Reshaping a nanobody interface on a four helix bundle protein

The starting design is a 114-residue nanobody (VHH) that sits against the helices of its target, a four helix bundle protein from a Myxococcales bacterium. All structures and outcomes here are computed predictions, and none has been checked by experiment.

Target: MKFYAEELSIQFIETLVPLMPKIKQRDKSLEDQLRRASCSIGLNCAEAAGSDPGNRRARLFTAAGSARESQHALRQAIAWRHISAGEAEAALRLVGRIVAILWRMTR

Starting nanobody: QVQLVETGGGLVQPGGSLRLSCTASGFTFSLYGMTWYRQAPGKQRELVAVIRISGSRTNYTDSVRGRFTISRDNTKNMVYLQMNSLKPEDTAVYYCNVLAYDSWGQGTQVTVSS

The predicted pose of the binder on its target:
């Protein structure tokens, strides 16, 4: 199976666009954490792809951590009811896919 | 259940054109990006083109950039691949896919031969 974490990270951010104003309205800190973590996924995947072998694995581990952080921040936004689970359905699916792919790439 | 059905493949001479179509069902189509892949005999499946949920955000593998155009119609749950200036190395089975799901159709064969 080919790994497409970088592309999926962009698609994940696109699903967050309508959610982020709703989260920010009620919880600026959580929105900031989600914004930073979600951007970090793709940036580290892109850097890994352009890095020598020694740095590539370190960047993938950072991307994996950011994916898990994003997933948890999104779950917290739902638990606080800043957004509903229904409107977050695509975002949850995409970040879950990213977490799974990066876990396999970093074991 | 996710279903993806590819059509429009065929035999064409080098320099020719084809338009592939993919009908998608079983998920909320407008919420996900769509992707075309291809697999030539004896090779690994490779990404060809991506179209994101805002239809104007597209990306292509280098070997097809400028020759292929991906587009989508959210009202019909369809994604398309316009393939121009076809080369023998474009010969493959073409699949559409939604990366968020682990589902594939049967694909459609494209053969570029004189």
């Amino acid at each position: 199976m080919k790994f497409y974490a970088e592309e999926l990270s962009i698609q994940f951010i696109e699903t967050l666009v309508p959610l982020m104003p709703k989260i920010k309205q009620r919880d600026k800190s959580l929105e900031d954490q989600l914004r930073r973590a979600s951007c970090s996924i793709g940036l580290n995947c892109a850097e890994a792809a352009g890095s020598d072998p020694g740095n590539r694995r370190a960047r993938l581990f950072t991307a994996a951590g950011s994916a898990r952080e994003s997933q948890h921040a999104l779950r917290q936004a739902i638990a606080w009811r800043h957004i509903s689970a229904g409107e977050a359905e695509a975002a949850l699916r995409l970040v879950g896919r990213i977490v799974a792919i990066l876990w396999r790439m970093t074991r | 259940q996710v279903q993806l059905v590819e059509t429009g493949g065929g035999l064409v001479q080098p320099g020719g054109s084809l338009r592939l179509s993919c009908t998608a069902s079983g998920f909320t189509f407008s919420l996900y990006g769509m992707t075309w892949y291809r697999q030539a005999p004896g090779k690994q499946r490779e990404l060809v083109a991506v179209i994101r949920i805002s239809g104007s955000r597209t990306n292509y593998t280098d070997s097809v950039r400028g020759r292929f155009t991906i587009s989508r119609d959210n009202t019909k749950n369809m994604v398309y691949l316009q393939m121009n200036s076809l080369k023998p190395e474009d010969t493959a089975v073409y699949y559409c896919n939604v990366l968020a799901y682990d589902s594939w159709g049967q694909g459609t064969q494209v053969t570029v031969s004189s």

Numbering runs sequentially along each chain, not by an antibody scheme. In CDR1, L31 rests on target A90, and Y32 on target A90 and R93. Framework Y37 meets target Y4. In CDR2, V50 touches target E7, R52 forms a salt bridge with that glutamate while lying across target I10 and E14, and I53 and R57 both engage target E14. In CDR3, L99 lies against target Y4, E7 and L8 and makes a backbone hydrogen bond to target R97. A100 covers target R93 and L94, and Y101 hydrogen bonds to target R93.

1. Y32F+R57V is likely beneficial for binding, relative to the starting design. Without its hydroxyl, the ring at 32 keeps target A90 and R93 and adds target L94, a suitably nonpolar partner. V57 gives up the salt bridge to target E14 and finds no lasting contact. Better ring packing may outweigh that loss, though neither change is tested alone. Both are carried forward.

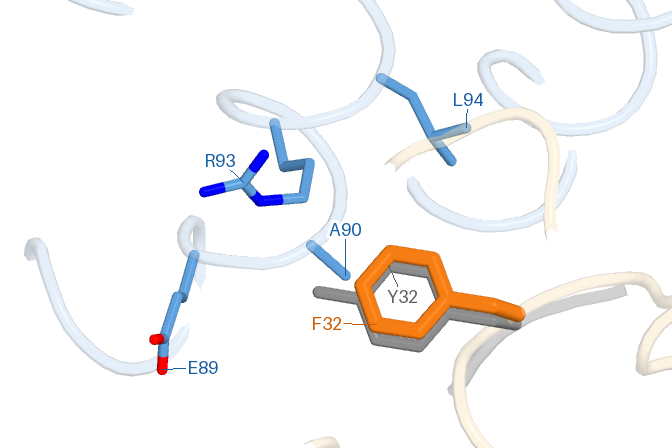
Y32F beside target E89, A90, R93 and L94, with the old side chain gray, the new one orange and target residues blue. Only one of the repeated predictions is pictured each time, with dashes for its possible hydrogen bonds; only those that persist from model to model count as bonds in the text.

2. With I53Y+S56T, predicted binding is far weaker than in the best design so far. Beforehand, I53 rests on target E14 and S56 grazes it. The mutant cannot be placed reliably, so its contacts are unknown. A rigid aromatic ring may fit poorly in this part of CDR2.

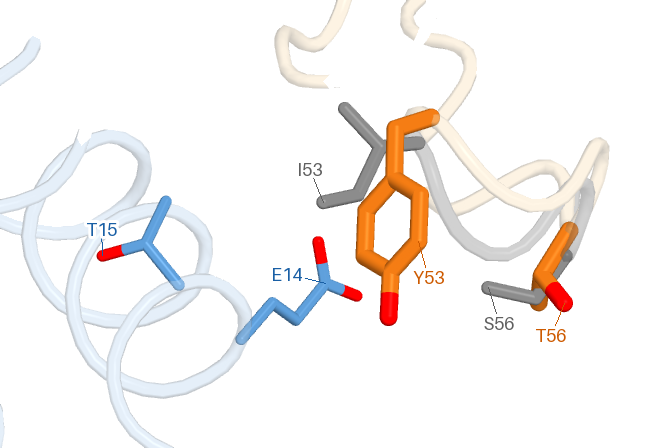
I53Y+S56T beside target E14 and T15.

3. For L99I+D102K, the prediction is far worse. In the best design so far, L99 touches target L8 and D102 forms a salt bridge with target R97. The mutant has no dependable binding position. Lysine would put a positive charge beside that arginine, and isoleucine moves a branch next to the CDR3 backbone, so either could hurt.

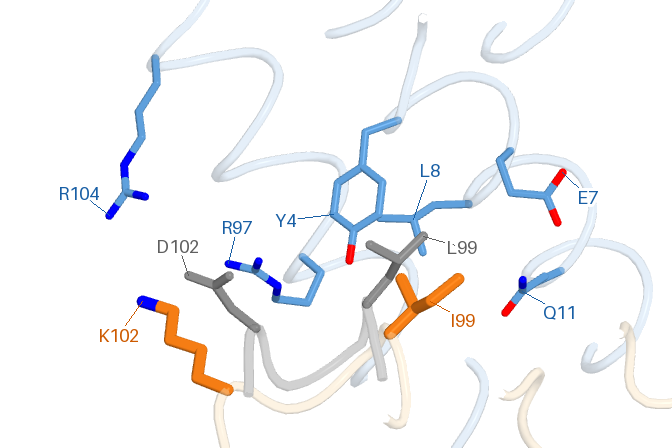
L99I+D102K among target Y4, E7, L8, Q11 and R97.

4. F32Y+L99F is computed to fall far below the best design so far. It restores the hydroxyl on the ring touching target L94 and enlarges the side chain against target L8, and no convincing complex emerges. Since the starting design accommodates Y32, I suspect L99F more.

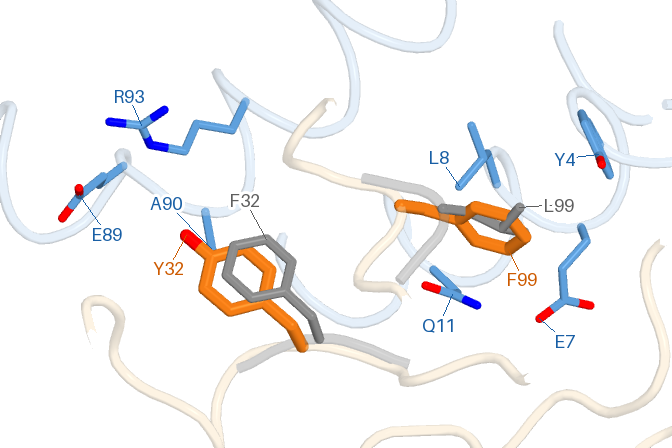
F32Y+L99F with target Y4, E7, L8, A90 and R93.

5. L31Y+L99F is likely very detrimental to binding. Two leucines, on target A90 and L8 respectively, become aromatic, and the nanobody's placement turns uncertain. This second loss with L99F suggests limited room at 99, although L31Y may contribute.

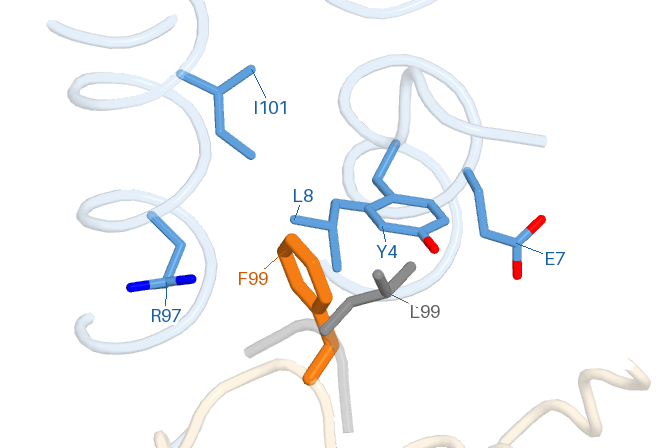
L99F among target Y4, E7, L8, R97 and I101.

6. The S54D+Y101F mutant is expected to bind much more weakly than the best design so far. There, S54 hydrogen bonds to target E14 and Y101 lies against target R93. The mutant gives no trustworthy arrangement. Aspartate could repel the glutamate, but that effect cannot be separated from losing the tyrosine hydroxyl.

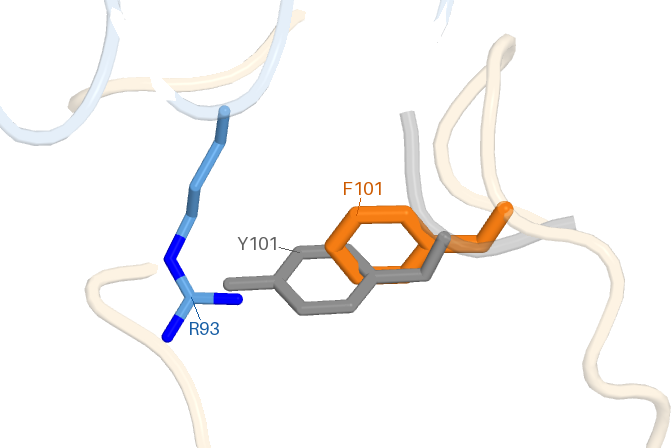
Y101F beside target R93.

7. The computed call on V50G+D102Q is worse. Glycine removes the side chain that touches target E7. Q102 still lies against target R97 but, being neutral, loses the salt bridge. Both the missing packing and the missing charge are plausible costs.

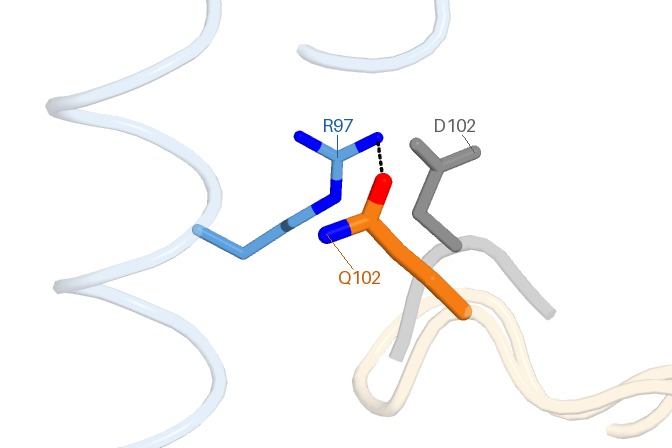
D102Q beside target R97.

8. Prediction places L31I+Y101V far below the best design so far. The original residues meet target A90 and R93 respectively, while the new ones cannot be located with confidence. Valine may be too short to replace a ring lying along an arginine, and isoleucine alters the shape offered to the alanine.

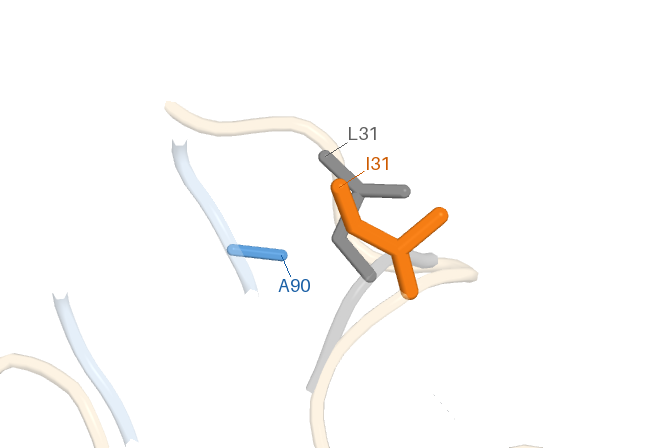
L31I beside target A90.

9. G33V+A100P is likely to harm binding severely. G33 in CDR1 just reaches target Q11, and A100 sits on target R93 and L94. The mutant's own contacts are unresolved. Valine adds bulk, while proline removes a backbone NH and restricts CDR3, so either might distort a loop.

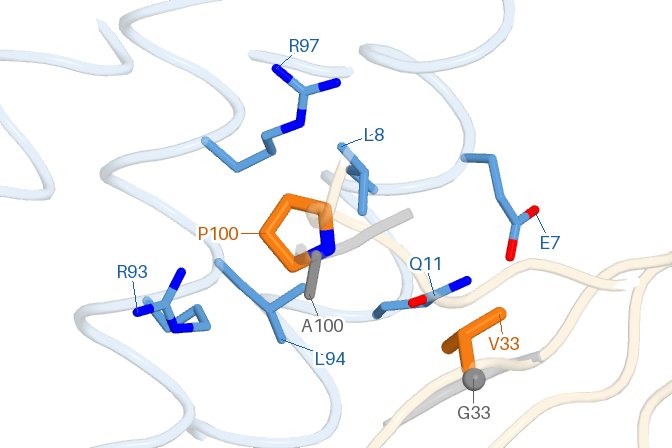
G33V+A100P laid onto the earlier design's pose, with target E7, L8, Q11, R93, L94 and R97.

10. In S54N+L99Y, modelled binding is much weaker than in the best design so far. Asparagine lengthens the hydrogen bonding partner of target E14, and tyrosine replaces the leucine on target L8. No reliable binding mode results. This fits a poor tolerance for rings at 99, without clearing S54N.

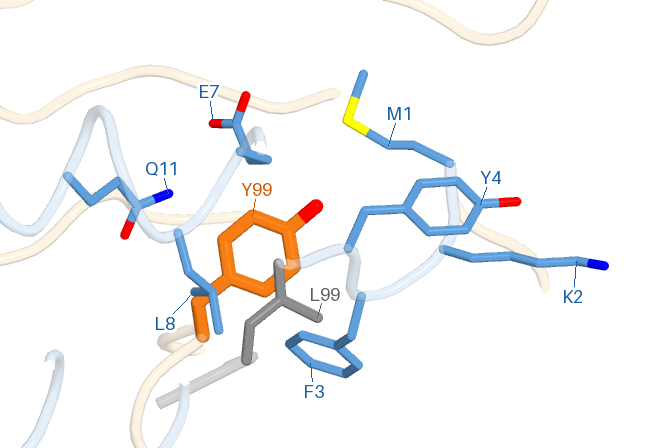
L99Y among target F3, Y4, E7, L8 and Q11.

11. For I53Y+Y101F, the predicted verdict is far worse. The changes alter residues resting on target E14 and R93, and leave the complex poorly defined. Each has already appeared in a losing pair, but the contacts do not show which is responsible.

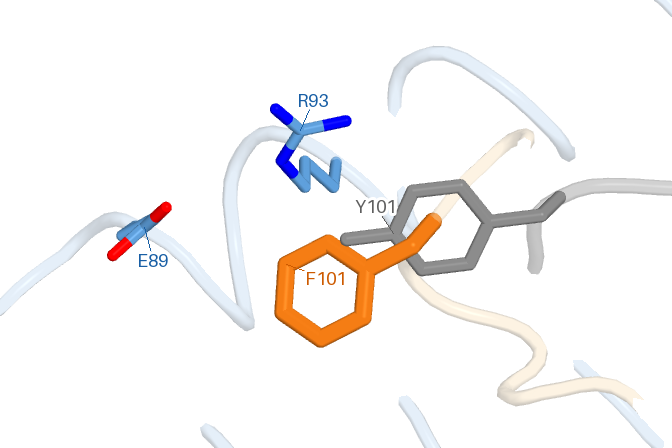
Y101F with target E89 and R93.

12. I53S+S54D lands far below the best design so far in the predictions. Both original residues engage target E14, and the mutant has no credible placement. Serine offers less packing surface, and aspartate again brings negative charge toward a glutamate, either of which could explain the drop.

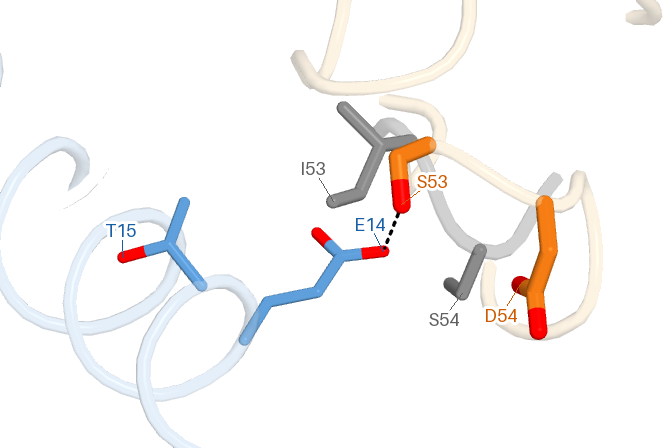
I53S+S54D beside target E14 and T15.

13. L31S+G33T is likely detrimental to binding. S31 only brushes target T15 and A90, whereas leucine rests against the alanine. T33 gains packing with target Q11, but binder R52 loses its contact with target I10. The gain apparently does not cover the losses.

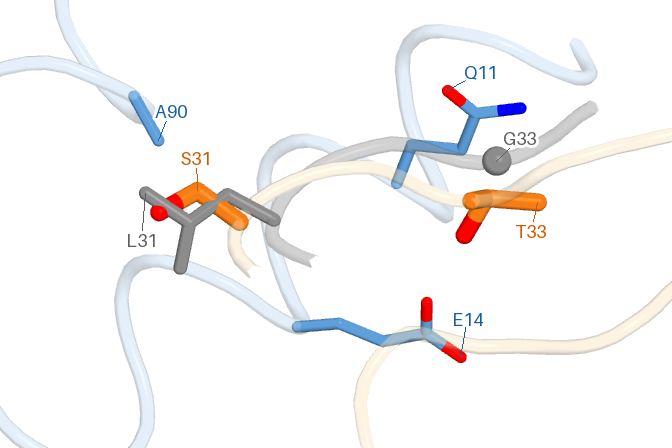
L31S+G33T with target Q11, E14 and A90.

14. With V50L+I53M, predicted binding is stronger than in the best design so far. L50 keeps target E7, and M53 reaches target T15 as well as E14. Elsewhere, binder G33 gains a backbone hydrogen bond to target Q11, while A100 stops packing against target R93. Methionine's flexible chain may follow the helix in a way that tyrosine and serine cannot, though L50 may share the credit. Both changes are kept.

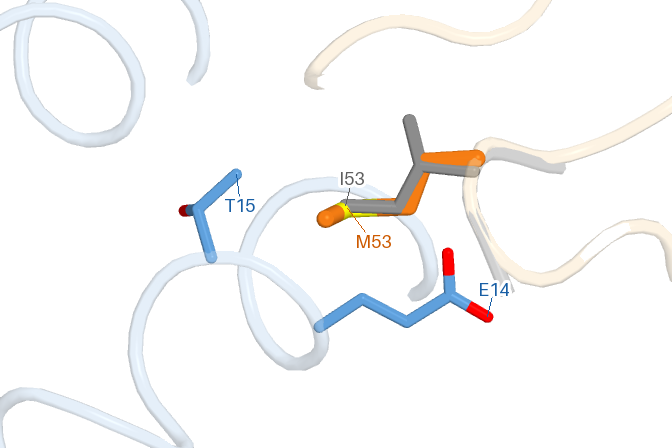
I53M beside target E14 and T15.

15. The computed call on L31M+T58R is better. M31 retains target A90 and adds target T15, spanning two helical stretches. In CDR2, T58 hardly reaches target E7, whereas R58 forms a salt bridge with it. Binder R52 also picks up target Q11. Longer reach and complementary charge may both help, and the pair is carried forward.

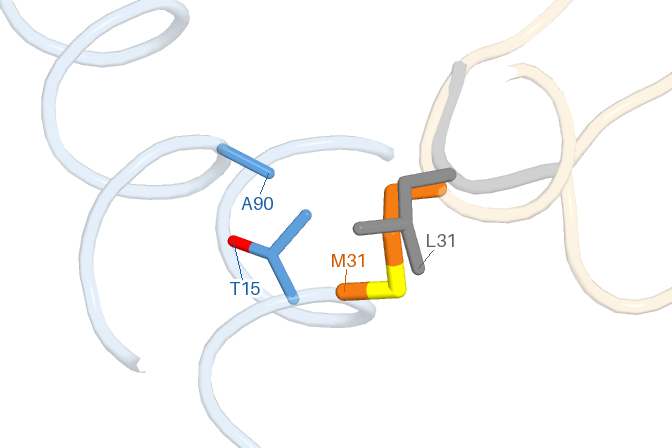
L31M with target T15 and A90.

16. F32I+D102E is predicted to rank far below the best design so far. I32 loses the ring's contacts with target A90, R93 and L94. E102 keeps its charge but no longer holds target R97, and binder L99 gaining contact with target L8 does not compensate. Shape and length seem to matter even when the chemical class is preserved.

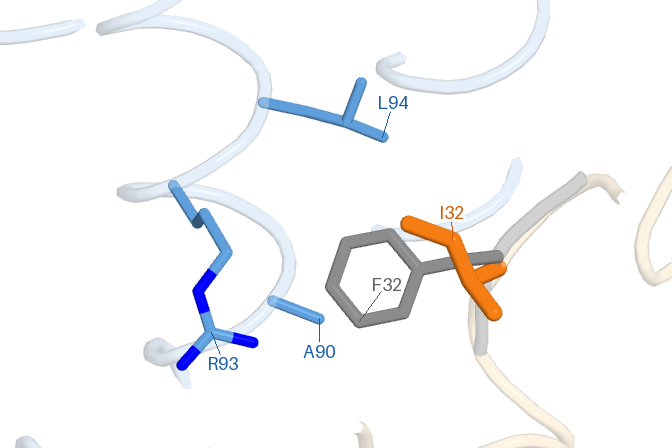
F32I beside target A90, R93 and L94.

The best design overall is mutant 15, carrying L31M+Y32F+V50L+I53M+R57V+T58R. It is predicted to bind far better than the starting design, with a confidently modelled interface.

Final nanobody: QVQLVETGGGLVQPGGSLRLSCTASGFTFSMFGMTWYRQAPGKQRELVALIRMSGSVRNYTDSVRGRFTISRDNTKNMVYLQMNSLKPEDTAVYYCNVLAYDSWGQGTQVTVSS

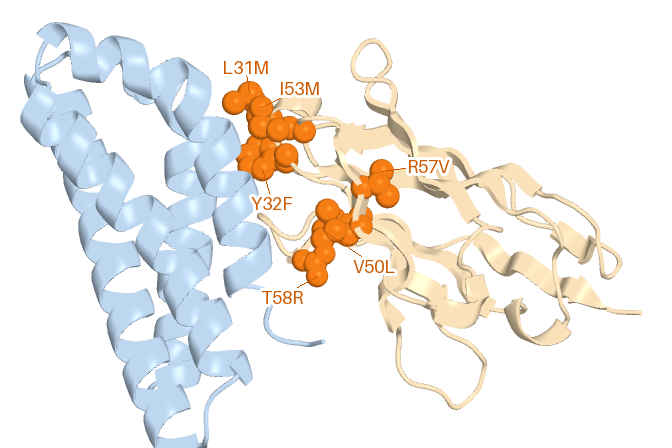
The whole final complex, with the target pale blue, the binder pale orange and side chains that differ from the start as orange spheres.

So what does this target want? The predictions favor complementary charges: binder R52 and R58 against target E7, and binder D102 against target R97. They also favor well-fitted nonpolar side chains, with F32 over target A90, R93 and L94, flexible methionines at 31 and 53 reaching target T15, and L50 against target E7. L99 and Y37 meet target Y4, and the Y101 ring lies along target R93. Small residues supply hydrogen bonds, with S54 pairing with target E14, and G33 and A100 making backbone bonds to target Q11 and R93.

The predictions disfavor rings or isoleucine at binder position 99, tyrosine at 53, an acid at 54, proline at 100, added bulk at 33 and all three replacements tried for D102. They also argue against trimming 31, 50, 53 or 101 to small residues, or removing the ring at 32. Every mutant pairs two changes, so these preferences for individual positions remain inferences.